# Nanobody mutations at the interface with a DUF3906 domain-containing protein

Target, a DUF3906 domain-containing protein: MNLYRFEVTLKGNEVIHVVIAAENDEDAFRLVDVEIEKHFLKLPEIQDISLYEKKKIRKGNGFVLSRLETA

Starting nanobody, numbered sequentially along the chain: DVQLVESGGGLVQPGGSLRLSCAYSGSSYTINTVDWYRQAPGKERELVAGIGIGGTNYADSTNYADSVKGRFTISRDSAKNTVYLQMNSLKPEDTAVYYCNARFRYLGISYGYWGQGTQVTVSS

Every structure and change in binding here comes from computation, not from measurement.

## CDR3 along the target's strand

Given I109Y/S110K, binding to the target is predicted to drop. In the starting design, I109 rests against target I46 and I49, while S110 pairs its backbone with target Q47 and I49 and hydrogen-bonds to D48. The larger side chains may crowd this pairing, but the variant has no reliable pose to inspect. The start remains the working design.

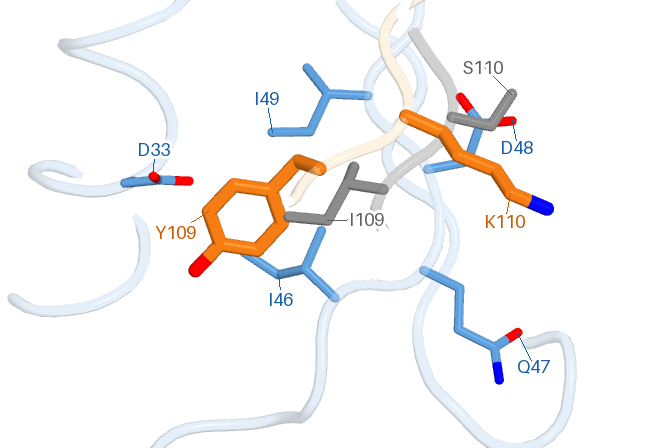
I109Y/S110K near target I46, Q47, D48 and I49, with old side chains gray, new ones orange and target residues blue. Only one of the repeated predictions is pictured each time, with dashes for its possible hydrogen bonds; only those that persist from model to model count as bonds in the text.

For I109N/S110V/G112Y, the computed call is weaker binding than the working design. G112 normally continues the backbone pairing, with target I49 and L51. No dependable pose emerges, though making 109 polar, removing the hydroxyl at 110 and adding a ring at 112 could each disturb this stretch.

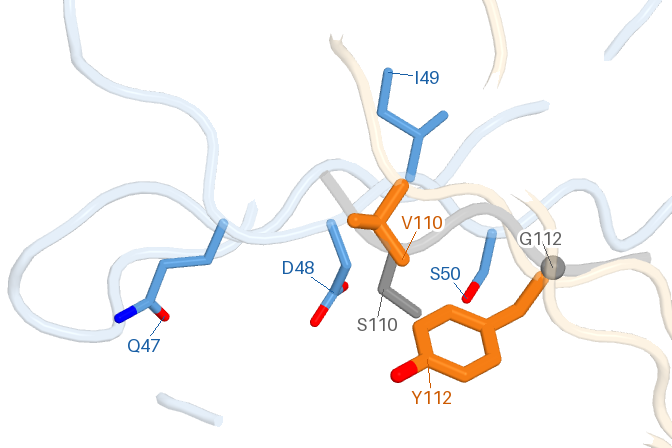
G112Y and S110V beside target Q47, D48, I49 and S50.

In the Y111R/Y113V variant, the modelled bond with the target is much stronger. R111 keeps the tyrosine's packing on target F29 and I49, and adds a salt bridge to D33 and a hydrogen bond to the F29 backbone. V113 still touches target F29 and L51 but lets go of D25.

Elsewhere, binder S28 and Y29 pick up target E26, while S110 loses Q47 and D48. The new charge pair and a snugger fit at 113 are both plausible contributors. This becomes the working design.

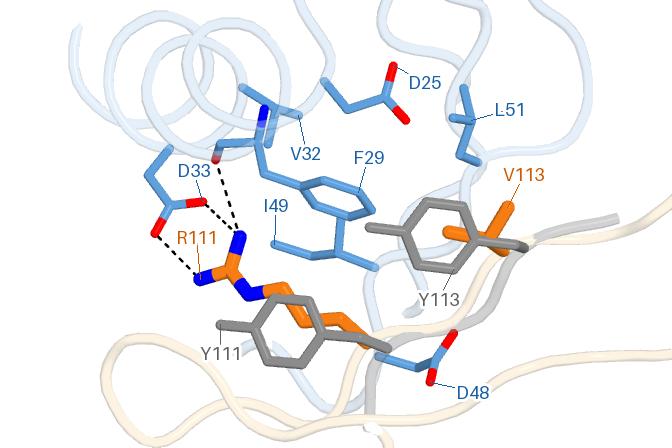
Y111R/Y113V among target D25, F29, D33, I49 and L51.

For binding, L107Y/S110D/G112H is predicted to be strongly detrimental. L107 only grazed target D33, and Y107 finds no lasting partner. H112 keeps the backbone pairing and adds contacts with target D48 and S50, but D110 loses its backbone bond to I49, and binder R103 loses its salt bridge to D48. Placing one carboxylate beside another may be the trouble.

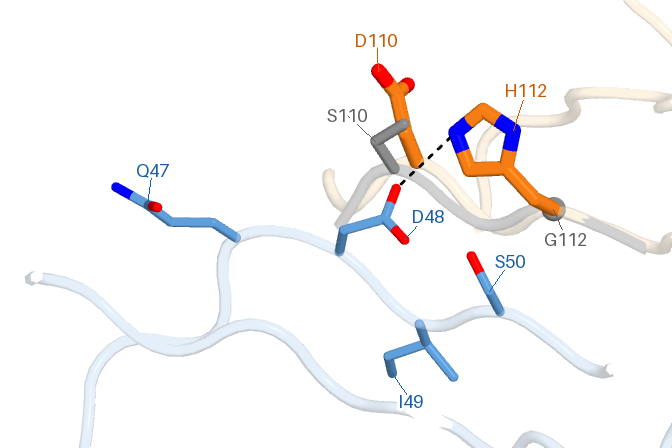
G112H and S110D next to target Q47, D48, I49 and S50.

## The face around target F29

Against the working design, N32D/R111Y likely loses on predicted binding, and by a wide margin. Binder position 32 has no steady target contact either way. Y111 packs on target F29 and I49 but gives up the arginine's salt bridge and hydrogen bond. Binder Y106 also leaves F29, while S110 regains D48. Those losses may contribute, though an indirect effect of N32D cannot be excluded.

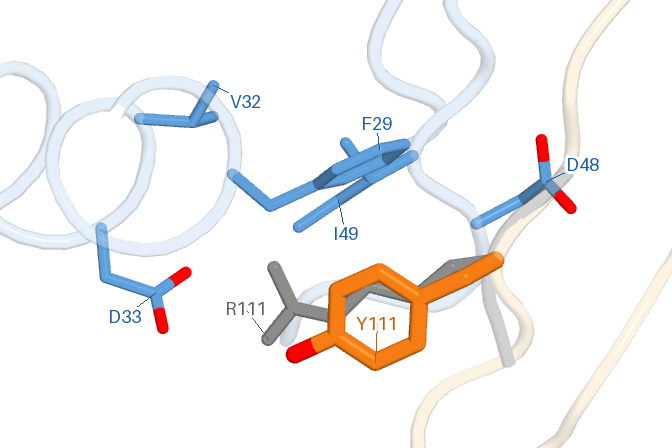
R111Y with target F29, V32, D33 and I49.

With L107S/V113T in place, the target is expected to be engaged far less well than by the working design. L107 makes little contact, whereas V113 lies against target F29 and L51. Threonine has a similar shape but would bring a hydroxyl into that greasy spot. Without a trustworthy pose, this is only a guess.

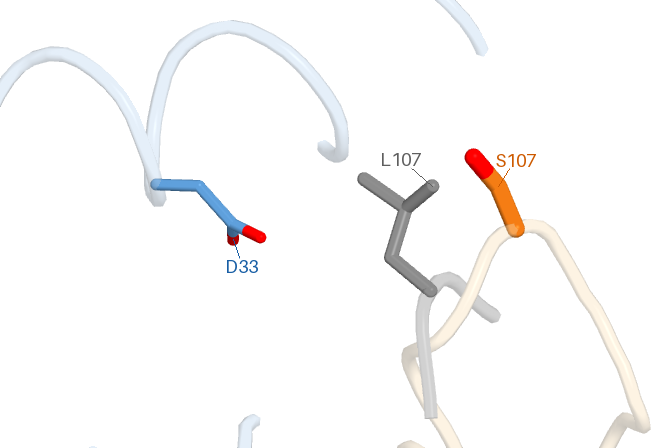
L107S near target D33, with the variant laid onto the earlier design's pose.

Predicted binding, given Y106E/R111N/V113L, falls sharply. All of the original side chains touch target F29. Glutamate and asparagine are poor substitutes for packing on a phenyl ring, and leucine reshapes the contact at 113, but the complex is too uncertain to assign blame.

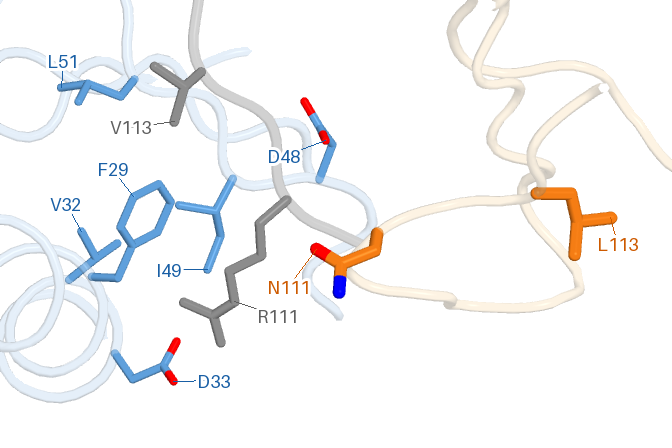
R111N and V113L around target F29, D33, I49 and L51.

## CDR1 and CDR3 together

The computed call on Y29N/S110R is greatly weakened binding. In the working design, binder Y29 leans on target E26, and S110 pairs with the I49 backbone. Arginine might seem a natural partner for nearby target D48, yet no convincing pose appears. Binder R103 already pairs with that acid, so another positive charge may have little to offer.

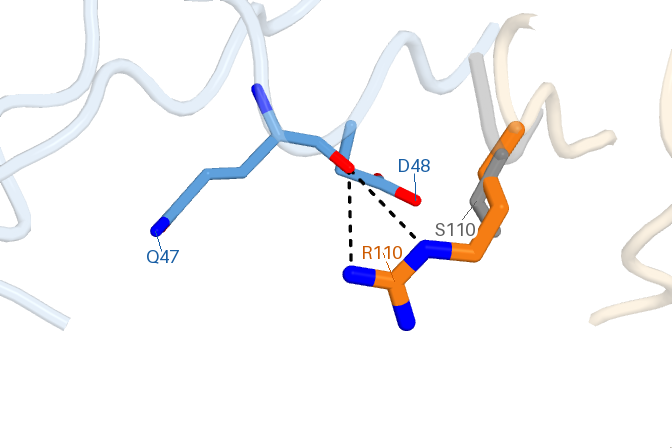
S110R beside target Q47 and D48.

In the S28N/S110T/V113H variant, the predicted bond is far weaker than in the working design. These mutations alter binder S28, which hydrogen-bonds to target E26, add a branch at 110, and put a polar ring where valine meets target F29 and L51. The new contacts cannot be placed with confidence.

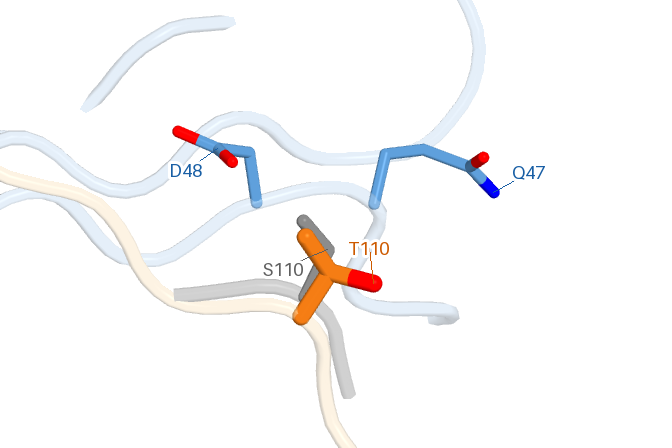
S110T beside target Q47 and D48.

R103S/F104L/R111K comes out as very detrimental to modelled binding. Serine cannot replace R103's salt bridge to target D48, and leucine removes a ring that packs on target F29. Lysine keeps the charge that faces target D33, with different hydrogen-bonding geometry. No firm pose shows which matters most.

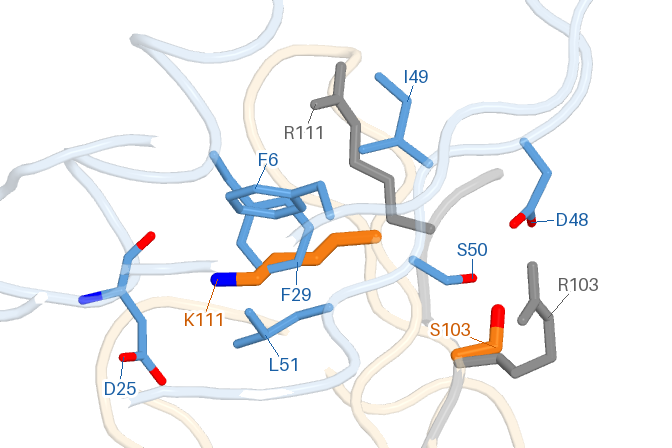
R111K and R103S near target F29, D48 and I49, overlaid on the earlier design's pose.

Against the working design, S28T/Y106W/G112N is a likely heavy loser in the prediction. The mutations enlarge the residues touching target E26 and F29 and add a side chain within the stretch paired to I49 and L51. Crowding is conceivable, but the variant's placement is unresolved.

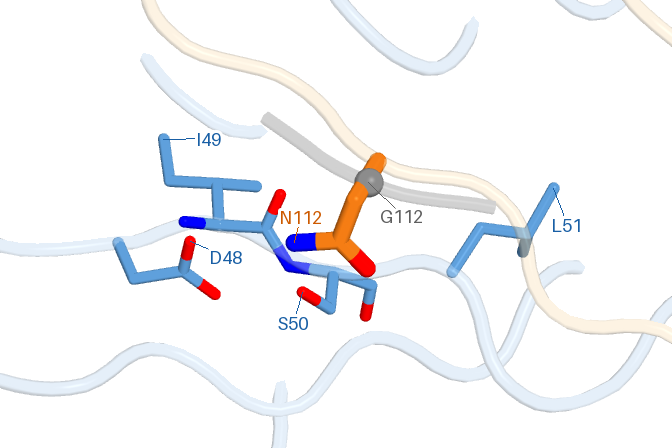
G112N by target D48, I49, S50 and L51, shown on the earlier design's pose.

With Y29K/Y106N/V113A in place, predicted engagement of the target is much poorer. Binder Y29 and Y106 give up rings that pack on target E26 and F29 respectively, and alanine offers less surface to F29 and L51. Lysine could in principle pair with E26, but there is no credible pose to support that.

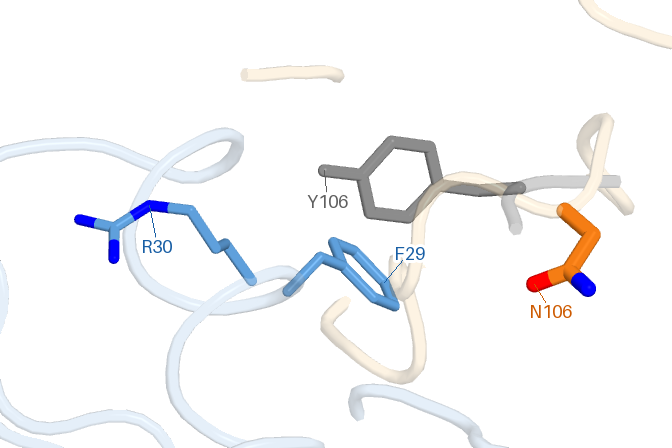
Y106N near target F29 and R30, superimposed on the earlier design's pose.

## Position 112 and the backbone pairing

Given Y106W/G112D, binding is expected to drop steeply. Tryptophan adds bulk where Y106 meets target F29, and aspartate puts a negative charge near target D48, where glycine contributes only backbone bonds. Repulsion is a reasonable suspicion, though the pose is too doubtful to confirm it.

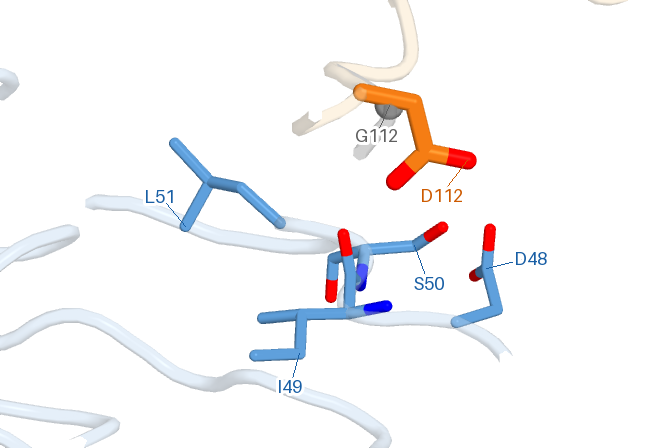
G112D by target D48, I49, S50 and L51, placed on the earlier design's pose.

For Y29H/G112L, the computed call is again much weaker binding than the working design. Histidine changes the ring that meets target E26, and leucine adds bulk beside the bonds to I49 and L51. The complex is poorly defined. Since H112 kept those bonds earlier, a side chain here does not necessarily break the pairing.

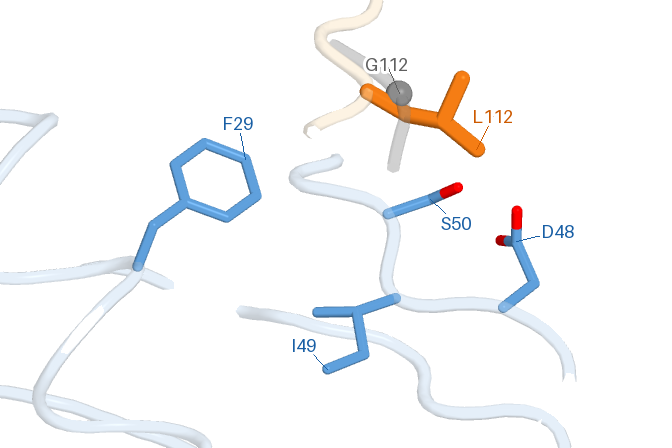
G112L near target F29, D48, I49 and S50, laid over the earlier design's pose.

In the Y29R/L107M/G112V variant, the modelled bond is far weaker. The mutations replace the packing on target E26, the light touch on D33 and the glycine in the paired stretch. Valine usually suits strands, so local fit may matter more than strand preference, but no reliable pose settles it.

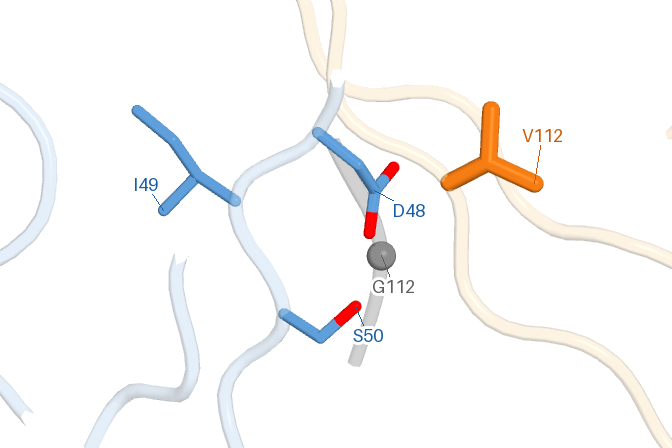
G112V beside target D48, I49 and S50.

## Side chains flanking the paired strand

For binding to the target, N32D/F104W/R111Y is predicted to be beneficial. D32 still has no steady target contact, W104 packs on target F29 as phenylalanine did, and Y111 keeps F29 and I49 while losing the salt bridge to D33. Binder S110 recovers its bonds to target Q47 and D48, and framework R45 now meets target Y52. Binder Y106 leaves F29, and S28 stops packing on E26.

The useful comparison is N32D/R111Y, which fared much worse from the same parent. F104W is the only difference, so it earns the credit in this background. Its larger ring may cover F29 more fully and help seat the loop. The triple mutant becomes the working design.

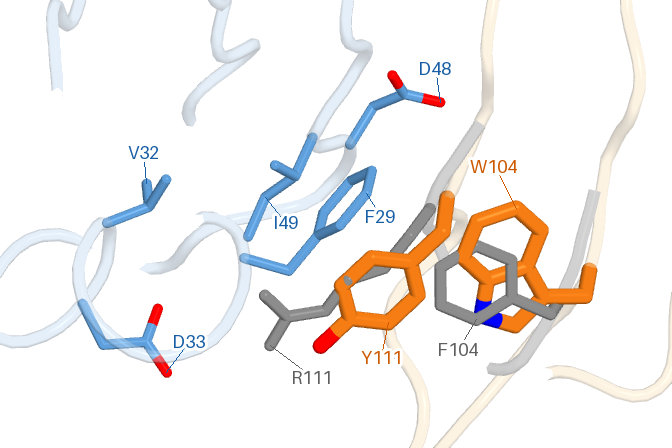
R111Y and F104W around target F29, V32, D33 and I49.

Against this new working design, S110R/Y111I/G112I likely loses badly on computed binding. It rewrites the middle of the paired stretch, removing the serine that bonds to target D48, the ring on F29 and I49, and the glycine. No believable pose remains to separate their effects.

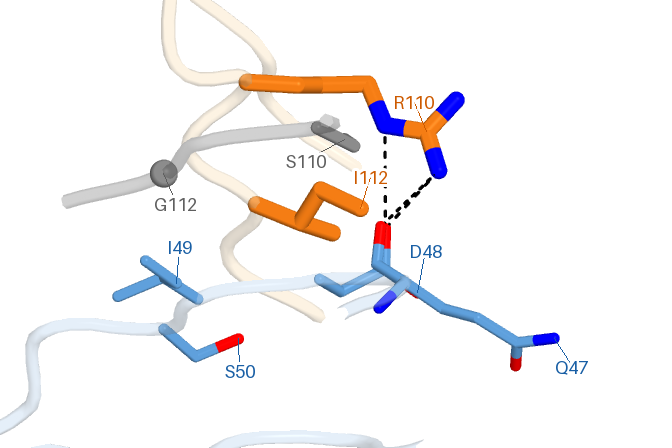
G112I and S110R along target Q47, D48, I49 and S50.

With Y29G/V113A in place, the target is predicted to be engaged less well. Binder Y29 only brushed target E26 and F29, and glycine makes no steady contact. A113 loses target F29 and hardly reaches L51, while neighboring W114 loses its hydrogen bond to target Y52. Alanine probably underfills the site, although glycine could also loosen CDR1.

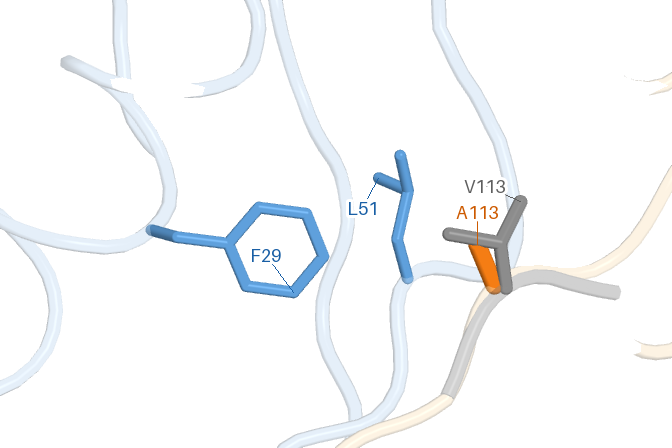
V113A facing target F29 and L51.

Given Y29I/R103N/I109V, predicted binding drops a long way. Binder I29 has no lasting target contact, N103 forfeits the salt bridge to target D48, and the shorter V109 keeps I49 but loses I46. S110 also loses its hydrogen bond to D48. Leaving that acid without these partners is a plausible cost, alongside the thinner packing.

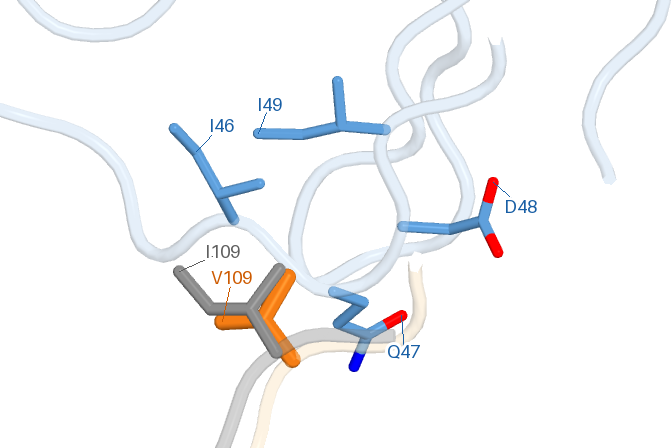
I109V near target I46, Q47, D48 and I49.

## What this target wants

The best design overall carries N32D/F104W/Y113V, with position 111 back at its original tyrosine. It is predicted to bind far better than the start, with a moderately confident interface.

Final nanobody: DVQLVESGGGLVQPGGSLRLSCAYSGSSYTIDTVDWYRQAPGKERELVAGIGIGGTNYADSTNYADSVKGRFTISRDSAKNTVYLQMNSLKPEDTAVYYCNARWRYLGISYGVWGQGTQVTVSS

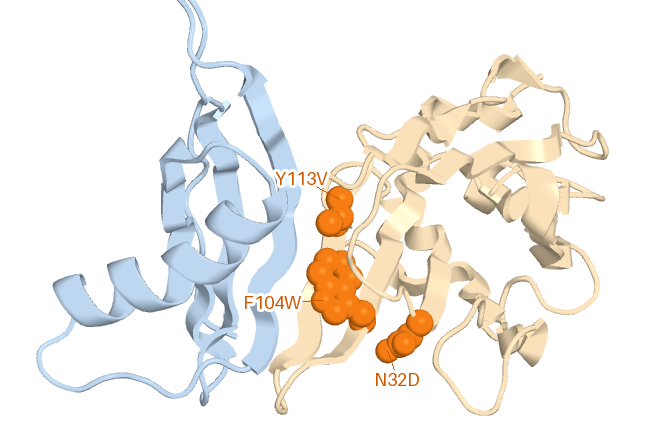
The whole final complex, with the target pale blue, the binder pale orange and side chains that differ from the start as orange spheres.

The predictions favor a binder that pairs its backbone with the target strand from Q47 to L51, here through S110, G112 and W114. Around that pairing they favor hydrophobic cover for target F29, I46, I49 and L51: tryptophan at 104, isoleucine at 109, tyrosine at 111 and a compact valine at 113. Arginine at 111, reaching target D33, is a workable alternative when 104 is phenylalanine.

Target D48 appears to want both the charge of R103 and the hydroxyl of S110. The framework holds the edges, with D1 and V2 at target D25, and R45 and W114 at target Y52. Nothing shows that binder D32 helps by itself.

The predictions argue against replacing S110 or G112, putting acids near target D48, removing R103, shortening I109, or making 113 polar or smaller than valine. Those mutations always came with others, so treat them as cautions rather than individually established rules.